The target is a LysR family transcriptional regulator from Lactobacillaceae.

Target sequence, possibly a single domain of the protein: MNLDQLKVFLTVSELGSFQKAAQANYVSQRAISQQMKRLEDELGVKLFIRGKNRVQLTSAGIFLKSAAKLF

Starting nanobody (VHH), numbered sequentially along the chain: QVQLQESGGGLVQAGGSLRLSCAASGNIDSDYAVGWYRQAPGKEREFVAGIVRETTIYADSVKGRFTISRDNAKNTVYLQMNSLKPEDTAVYYCAALDLRSLRHYWGQGTQVTVSS

Predicted structure:
């Protein structure tokens, strides 16, 4: 995991929207979603609740968000 | 580099208690976020409890029953598990995230089995 991944994760989490995070990072929504999936695969845990249209964090996501705010 | 070793797992009846320990081989200080995860057969690994600096975070399913703590002098992380339920049956993993390098480490896991 690198700082860019963590910052993008925090942006998604705080804006509550993959689309808004994509706009803020000047990339497509698909690129943000793929980047977050790669982060989940790297960490071996889900950070977002599957099957939801809005952004919801798992407990692991809430934990990572607390760590991410230190940056 | 950090290596993590869990211990304290075992077989326990519902309503019982266990204390898990996670010994770290490297110095884990306040710049490490530490936590416990678990994985039941056929399920994805899920977060149980964590400490980042002075903040503790628990999964809703364990709040009020489990307590995470750390002893920086002993380089050890603990999970006190009370009021155990069969649903708590899983392999429990210790994890650490170095907040400076963003490197993460997993232990090998310890089995917890709660019989009804």
């Amino acid at each position: 995991m690198n700082l860019d991944q963590l910052k993008v994760f925090l942006t998604v989490s705080e804006l509550g929207s993959f689309q808004k995070a994509a706009q803020a990072n000047y990339v497509s929504q698909r690129a943000i979603s793929q980047q977050m999936k790669r982060l989940e695969d790297e960490l071996g845990v889900k950070l977002f609740i599957r099957g939801k249209n809005r952004v919801q964090l798992t407990s692991a996501g809430i934990f990572l968000k607390s760590a991410a705010k230190l940056f | 580099q950090v290596q993590l070793q869990e211990s304290g797992g075992g077989l326990v009846q519902a309503g019982g208690s266990l204390r898990l320990s996670c010994a770290a081989s490297g110095n884990i200080d306040s710049d490490y976020a530490v936590g416990w995860y678990r994985q039941a057969p056929g399920k994805e690994r899920e977060f149980v409890a964590g400490i980042v600096r002075e903040t503790t975070i628990y999964a809703d399913s364990v709040k009020g029953r489990f307590t995470i703590s750390r002893d920086n002098a002993k380089n050890t992380v603990y999970l006190q598990m009370n009021s155990l339920k069969p649903e708590d049956t899983a392999v429990y993993y210790c994890a650490a995230l170095d907040l400076r390098s963003l490197r993460h480490y997993w232990g090998q896991g310890t089995q917890v089995t709660v019989s009804s």

All structures and binding effects described here were computed, and none was measured.

The first candidate, Leu102→Val in the nanobody's CDR3, was predicted to bind about as well as the starting design. Leucine had rested against the target's Asn2, Leu3, Leu6 and Phe71, and valine kept those neighbors while adding Met1. A shorter aliphatic side chain apparently served this mostly nonpolar patch equally well, and the starting design remained the running best.

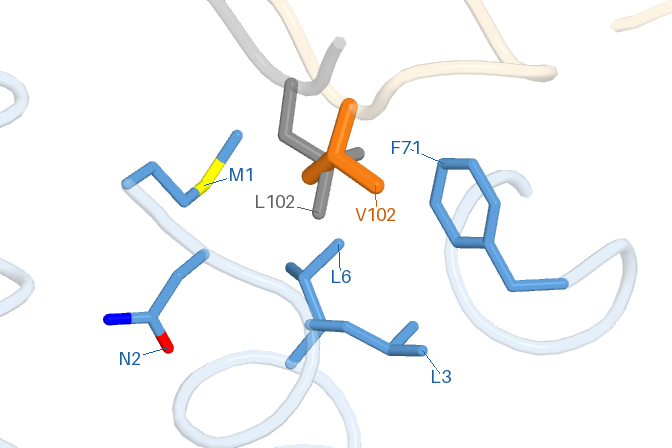
Leu102→Val, with the old side chain in gray, the new one in orange and target residues Met1, Asn2, Leu3, Leu6 and Phe71 in blue. In every panel, a dashed line is a polar contact in that particular model; the discussion ignores those that don't recur across predictions.

Next door in CDR3, Ser101→Leu left predicted binding essentially unchanged. Neither serine nor leucine made lasting contact with the target, so the extra hydrophobic surface probably had nothing to bury itself against. The substitution was not kept.

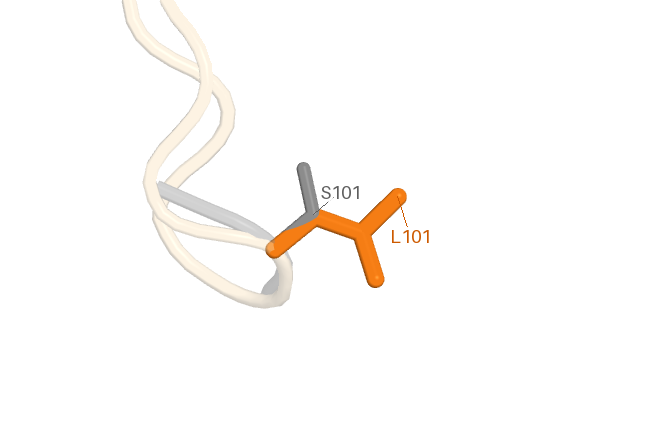
Ser101→Leu, with no target residue near enough to be drawn.

Ile57→Phe, in CDR2, outperformed the starting design in silico. Isoleucine had touched the target's Ile62 and Phe63, whereas phenylalanine lay against Phe63 and Ser66. A flat ring plausibly suited this stretch of helix, with its own aromatic side chain, better than a branched one did. Contacts also shifted elsewhere, with the binder's Val52 reaching target Leu70 and its Asp31 meeting target Phe71. This candidate became the running best.

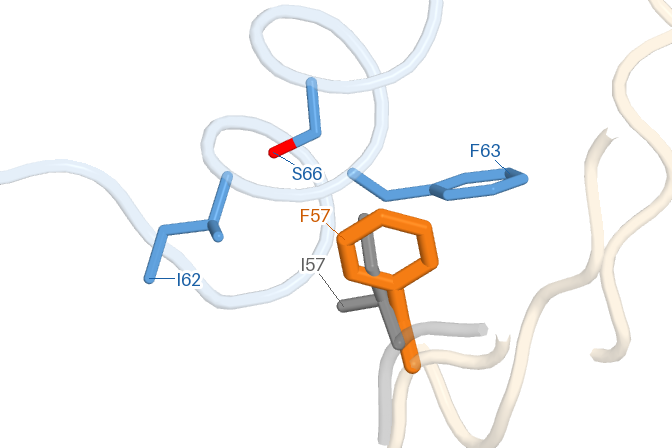
Ile57→Phe beside target residues Ile62, Phe63 and Ser66.

With Phe57 in place, Leu99→Thr in CDR3 was predicted to diminish binding sharply. Leucine had contacted the target's Ala67 and Phe71; threonine kept Phe71 but traded Ala67 for Leu70. The likely problem was putting a shorter side chain with a hydroxyl group among nonpolar residues. Leu99 stayed.

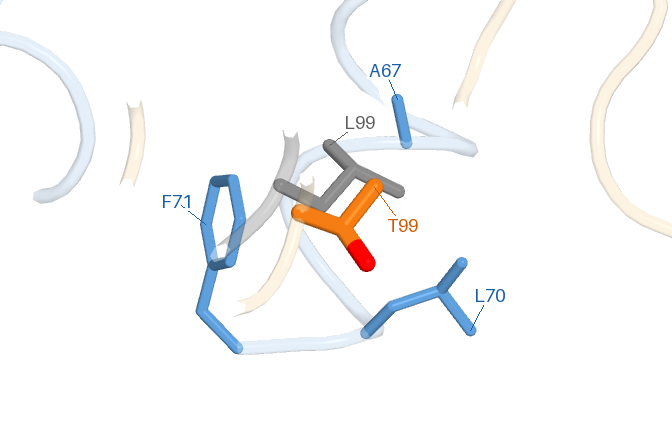
Leu99→Thr near target residues Ala67, Leu70 and Phe71.

Leu102→Phe underperformed the running best by a wide margin in silico and was dropped. Leucine had nestled against the target's Met1, Asn2, Leu3 and Leu6, but the phenylalanine version could not be placed on the target with confidence, leaving no reliable contacts to compare. Since valine had been tolerated, the ring may simply have been too bulky.

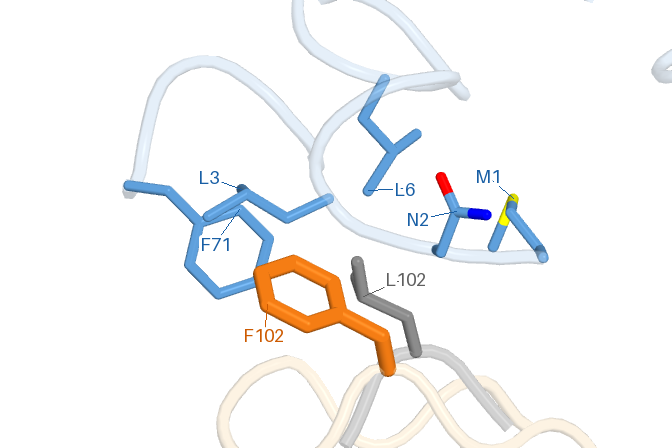
Leu102→Phe with target residues Met1, Asn2, Leu3, Leu6 and Phe71.

In CDR1, Gly35→Arg was expected to reduce affinity greatly. Glycine had only grazed the target's Phe63, while arginine pressed against it, and the binder's framework residue Glu44 lost its contact with target Lys46. The added contact probably came at the price of crowding a long, charged side chain against a hydrophobic ring. Glycine was retained.

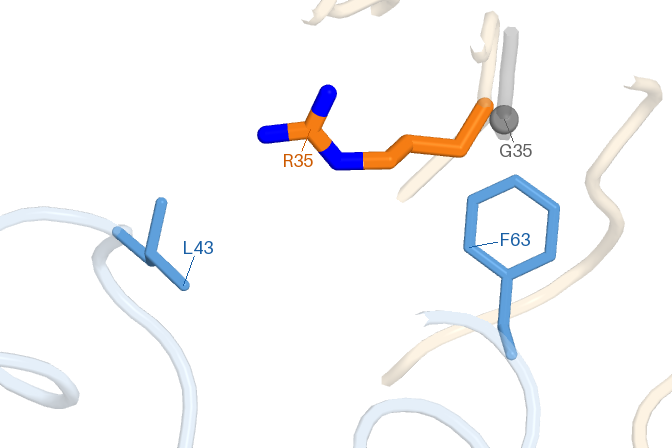
Gly35→Arg with target residues Leu43 and Phe63.

Phe57→Leu was predicted to bind far worse than the running best and was discarded. Leucine still reached the target's Phe63 but no longer touched Ser66, and the binder's Asp31 came away from target Phe71. Hydrophobicity alone was evidently not enough at position 57, which suggested that the shape and reach of the ring mattered.

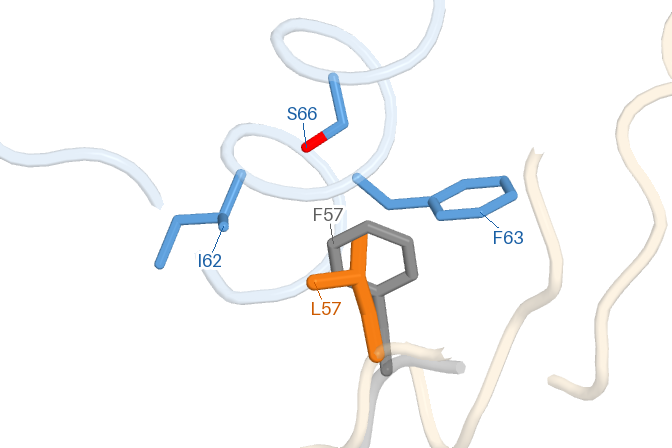
Phe57→Leu alongside target residues Ile62, Phe63 and Ser66.

The next candidate, His104→Thr in CDR3, underperformed in silico. Histidine had hydrogen-bonded to the backbone of the target's Glu42 and leaned on both Glu42 and Leu43, at the end of a helix. Threonine merely brushed Leu43 and seemed too short to supply either the bond or the packing. The running best kept its histidine.

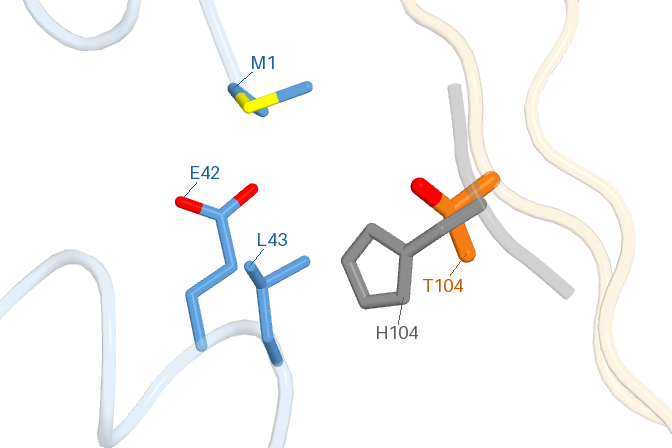
His104→Thr near target residues Met1, Glu42 and Leu43.

Asp31→Ser, in CDR1, was predicted to boost binding. Aspartate had sat against the target's Phe71, while serine made no persistent contact, and nothing was gained elsewhere. The benefit may have come from taking a carboxylate away from a nonpolar ring, where it would shed water without finding a polar partner. The running best now carried Ser31 and Phe57.

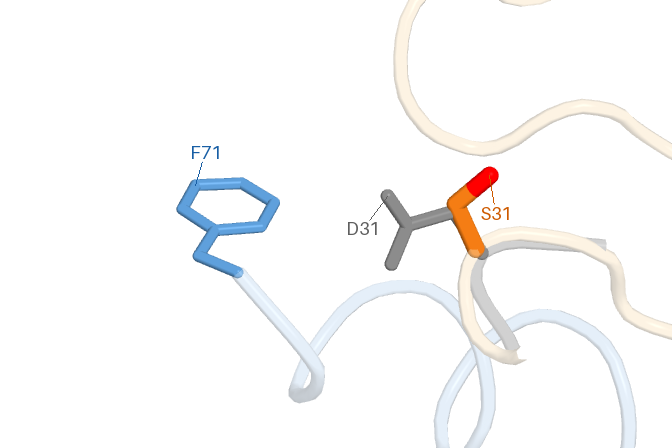
Asp31→Ser next to target residue Phe71.

For His104→Arg, the prediction was much worse binding, so it was not adopted. Arginine preserved the hydrogen bond to the backbone of target Glu42 and the contact with Leu43, but lost the packing against Glu42. The contact between binder Glu44 and target Lys46 also disappeared, as it had with threonine. The hydrogen bond alone thus seemed insufficient without the fit of histidine's compact ring.

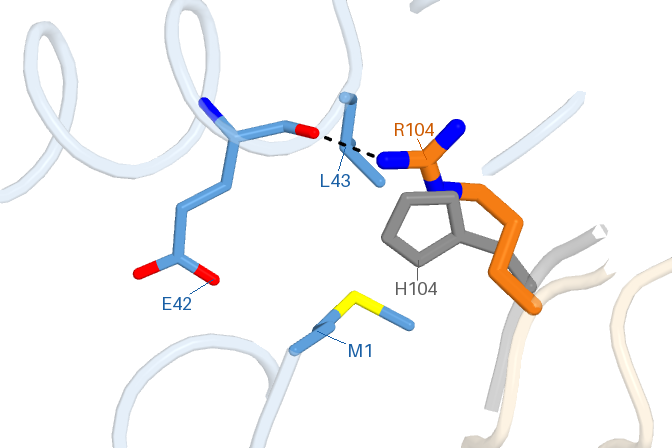
His104→Arg near target residues Met1, Glu42 and Leu43.

Phe57→Ala was expected to reduce affinity and was set aside. Alanine stayed in touch with the target's Phe63 but gave up Ser66, consistent with a methyl group covering less of the helix than a ring. Leucine had lost the same contact with a larger predicted penalty, so side-chain size alone did not account for the results here.

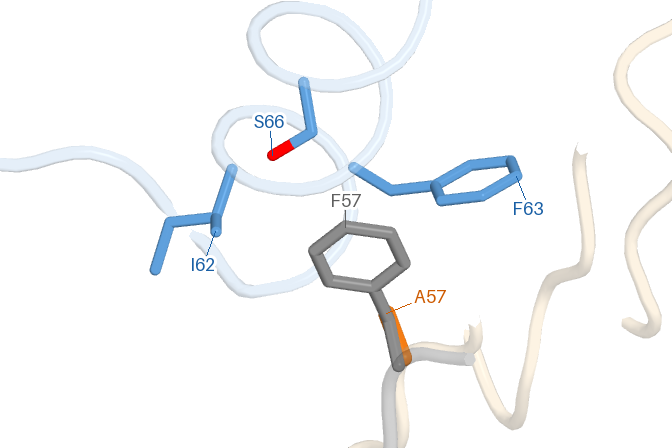
Phe57→Ala alongside target residues Ile62, Phe63 and Ser66.

Back in CDR3, Leu99→Lys fell far short of the running best in silico. Leucine had been resting on the target's Ala67, and lysine left it for Phe71. Like threonine, it brought a polar group into nonpolar surroundings, this time a charged one with no partner in sight, which probably explained the loss. Leucine was again retained.

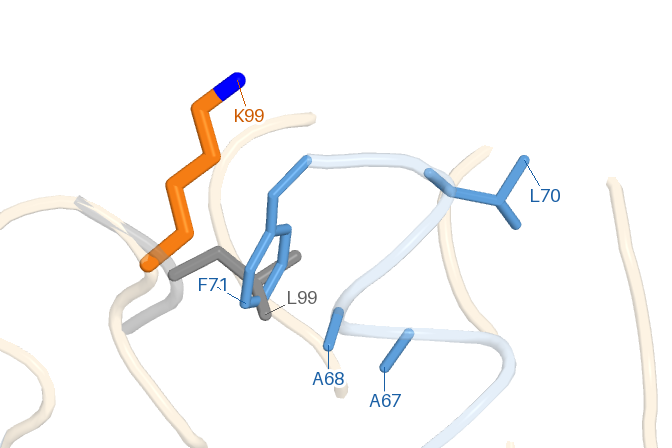
Leu99→Lys among target residues Ala67, Ala68, Leu70 and Phe71.

Ala59→Gly, in CDR2, was predicted to diminish binding and was not carried forward. Both residues only skimmed the target's Ser59, so the local contacts offered no explanation. Farther away, the binder's His104 lost its hydrogen bond to target Glu42 and its contact with Leu43, and binder Glu44 parted from target Lys46. A more flexible backbone may have let the nanobody settle differently.

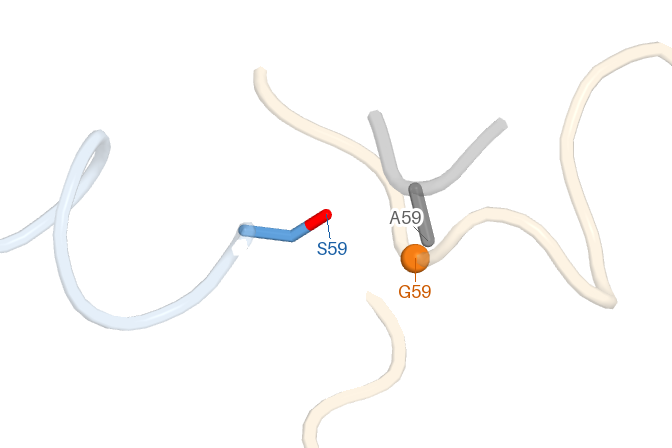
Ala59→Gly in the binder, opposite the target's Ser59.

Phe57→Tyr was predicted to bind worse than the running best. Tyrosine touched the same target residues as phenylalanine, Phe63 and Ser66, so the contacts did not reveal why. Its hydroxyl found no hydrogen bond with the target and may have been costly to pull out of water. Phe57 stayed.

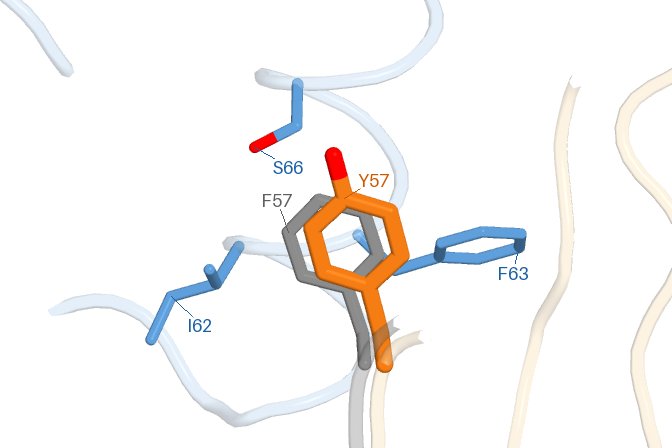
Phe57→Tyr alongside target residues Ile62, Phe63 and Ser66.

Leu99→Phe was expected to enhance affinity. Where leucine had touched only the target's Ala67, phenylalanine reached Leu6, Leu64, Ala67, Ala68 and Phe71, apparently filling a hydrophobic pocket between the first and last helices. The binder's Leu102 gave up target Leu6 but formed a backbone-to-backbone hydrogen bond with Met1, and binder residues Val52 and Arg53 both gained contact with target Phe71. Phe99 joined Ser31 and Phe57 in the running best.

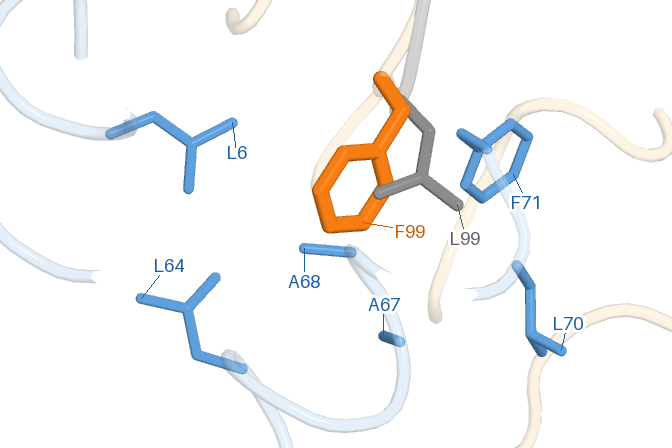
Leu99→Phe among target residues Leu6, Leu64, Ala67, Ala68, Leu70 and Phe71.

On that background, Gly35→Lys underperformed badly in silico and was rejected. Like arginine, lysine turned a glancing contact with the target's Phe63 into a firm one, while binder Glu44 lost target Lys46. This time the binder's His104 also lost its hydrogen bond and packing with target Glu42. Both long, positively charged residues seemed to disturb the fit, though their size and charge could not be told apart as causes.

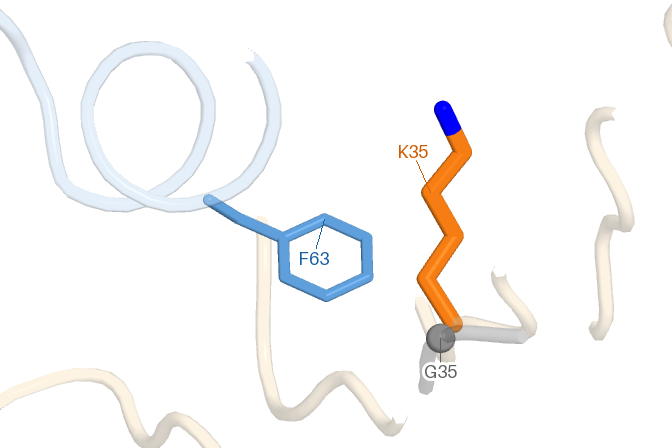
Gly35→Lys facing target residue Phe63.

Thr55→Trp, in CDR2, made no appreciable difference to predicted binding. Threonine had hardly reached the target's Leu70, and tryptophan lay against it with no other contact changing. Covering this residue, which the binder's Arg53 and Val52 were already near, apparently added little. The running best was left as it was.

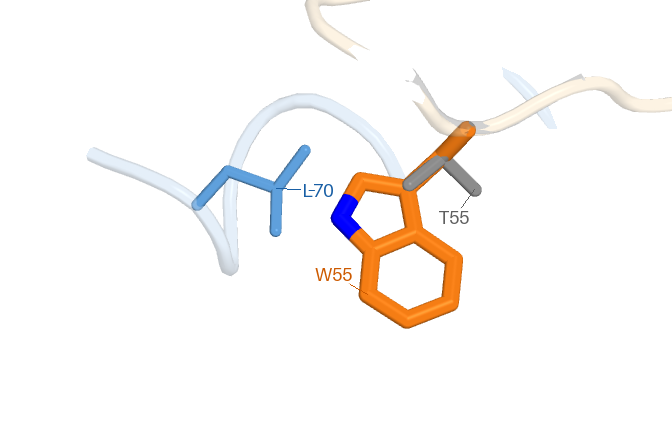
Thr55→Trp next to target residue Leu70.

Phe99→Tyr was predicted to bind far worse. Tyrosine kept the contacts with the target's Leu6, Leu64, Ala67, Ala68 and Phe71, and even added a hydrogen bond to the backbone of Leu64. However, the backbone bond between binder Leu102 and target Met1 was lost. Burying a hydroxyl in this nonpolar pocket, and perhaps nudging CDR3 to make room, seemed to cost more than the new bond returned. Phenylalanine was kept.

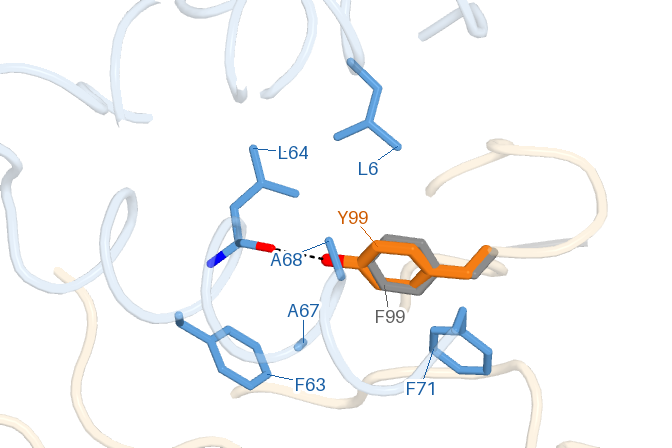
Phe99→Tyr among target residues Leu6, Phe63, Leu64, Ala67, Ala68 and Phe71.

Ser31→Met was expected to reduce affinity steeply and was not kept. Serine had lightly touched the target's Phe71 in this design, and methionine made no stable contact. The binder's Val52 moved from target Phe71 toward Phe63 and Ser66, while binder Ala33 lost target Phe63 and binder Glu44 lost target Lys46. With serine favored over both aspartate and methionine, this position appeared to prefer a small, uncharged residue that left its neighbors undisturbed.

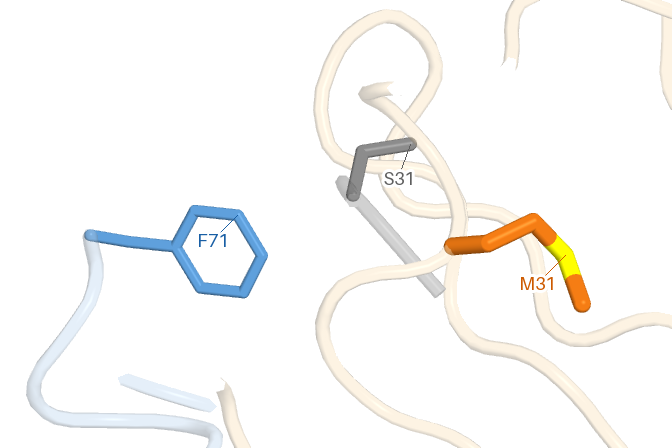
Ser31→Met next to target residue Phe71.

The best design overall was Asp31→Ser/Ile57→Phe/Leu99→Phe, which was predicted to bind far better than the starting nanobody and had a confidently modelled interface.

Final sequence: QVQLQESGGGLVQAGGSLRLSCAASGNIDSSYAVGWYRQAPGKEREFVAGIVRETTFYADSVKGRFTISRDNAKNTVYLQMNSLKPEDTAVYYCAALDFRSLRHYWGQGTQVTVSS

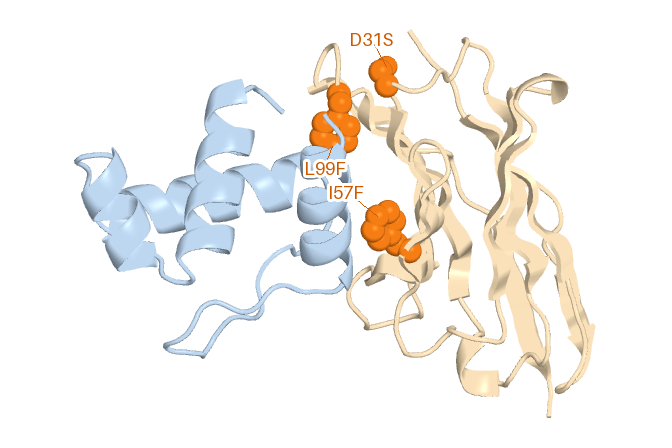
The whole final complex, with the target in pale blue, the binder in pale orange and the side chains of Asp31→Ser/Ile57→Phe/Leu99→Phe as orange spheres.

For this target, the predictions favored a largely hydrophobic interface built around phenylalanines at binder positions 99 and 57. Phe99 occupied the pocket formed by the target's Leu6, Leu64, Ala67, Ala68 and Phe71, and Phe57 covered the target's Phe63 and Ser66. At both positions the plain aromatic ring outperformed aliphatic residues and tyrosine in silico. Along the same target helix, the binder's Ala33 and Phe47 also met Phe63, Val52 covered Ala67 and Leu70, and Arg53 hydrogen-bonded to the backbone of Leu70, although these supporting positions were never varied.

Against the target's N-terminus, the predictions favored a modest aliphatic side chain at binder position 102, either leucine or valine. At 104 they favored histidine, which combined a hydrogen bond to the backbone of target Glu42 with packing against Glu42 and Leu43. The binder's framework extended that side of the interface, with Trp106 bonded to the backbone of target Leu43, Tyr37 on target Val45 and Glu44 on target Lys46. That last contact vanished in many of the candidates predicted to bind worse, though it may have been a symptom of a shifted fit rather than the cause.

Elsewhere in the binder, the predictions favored keeping residues small, with serine at 31, glycine at 35 and alanine at 59. They argued against polar or charged groups at 99, long charged side chains at 35 and 104, a bulky ring at 102, and aspartate or methionine at 31. Extra hydrophobic bulk at 55 or 101 brought no predicted gain, and a new contact or hydrogen bond was not by itself enough to improve predicted binding.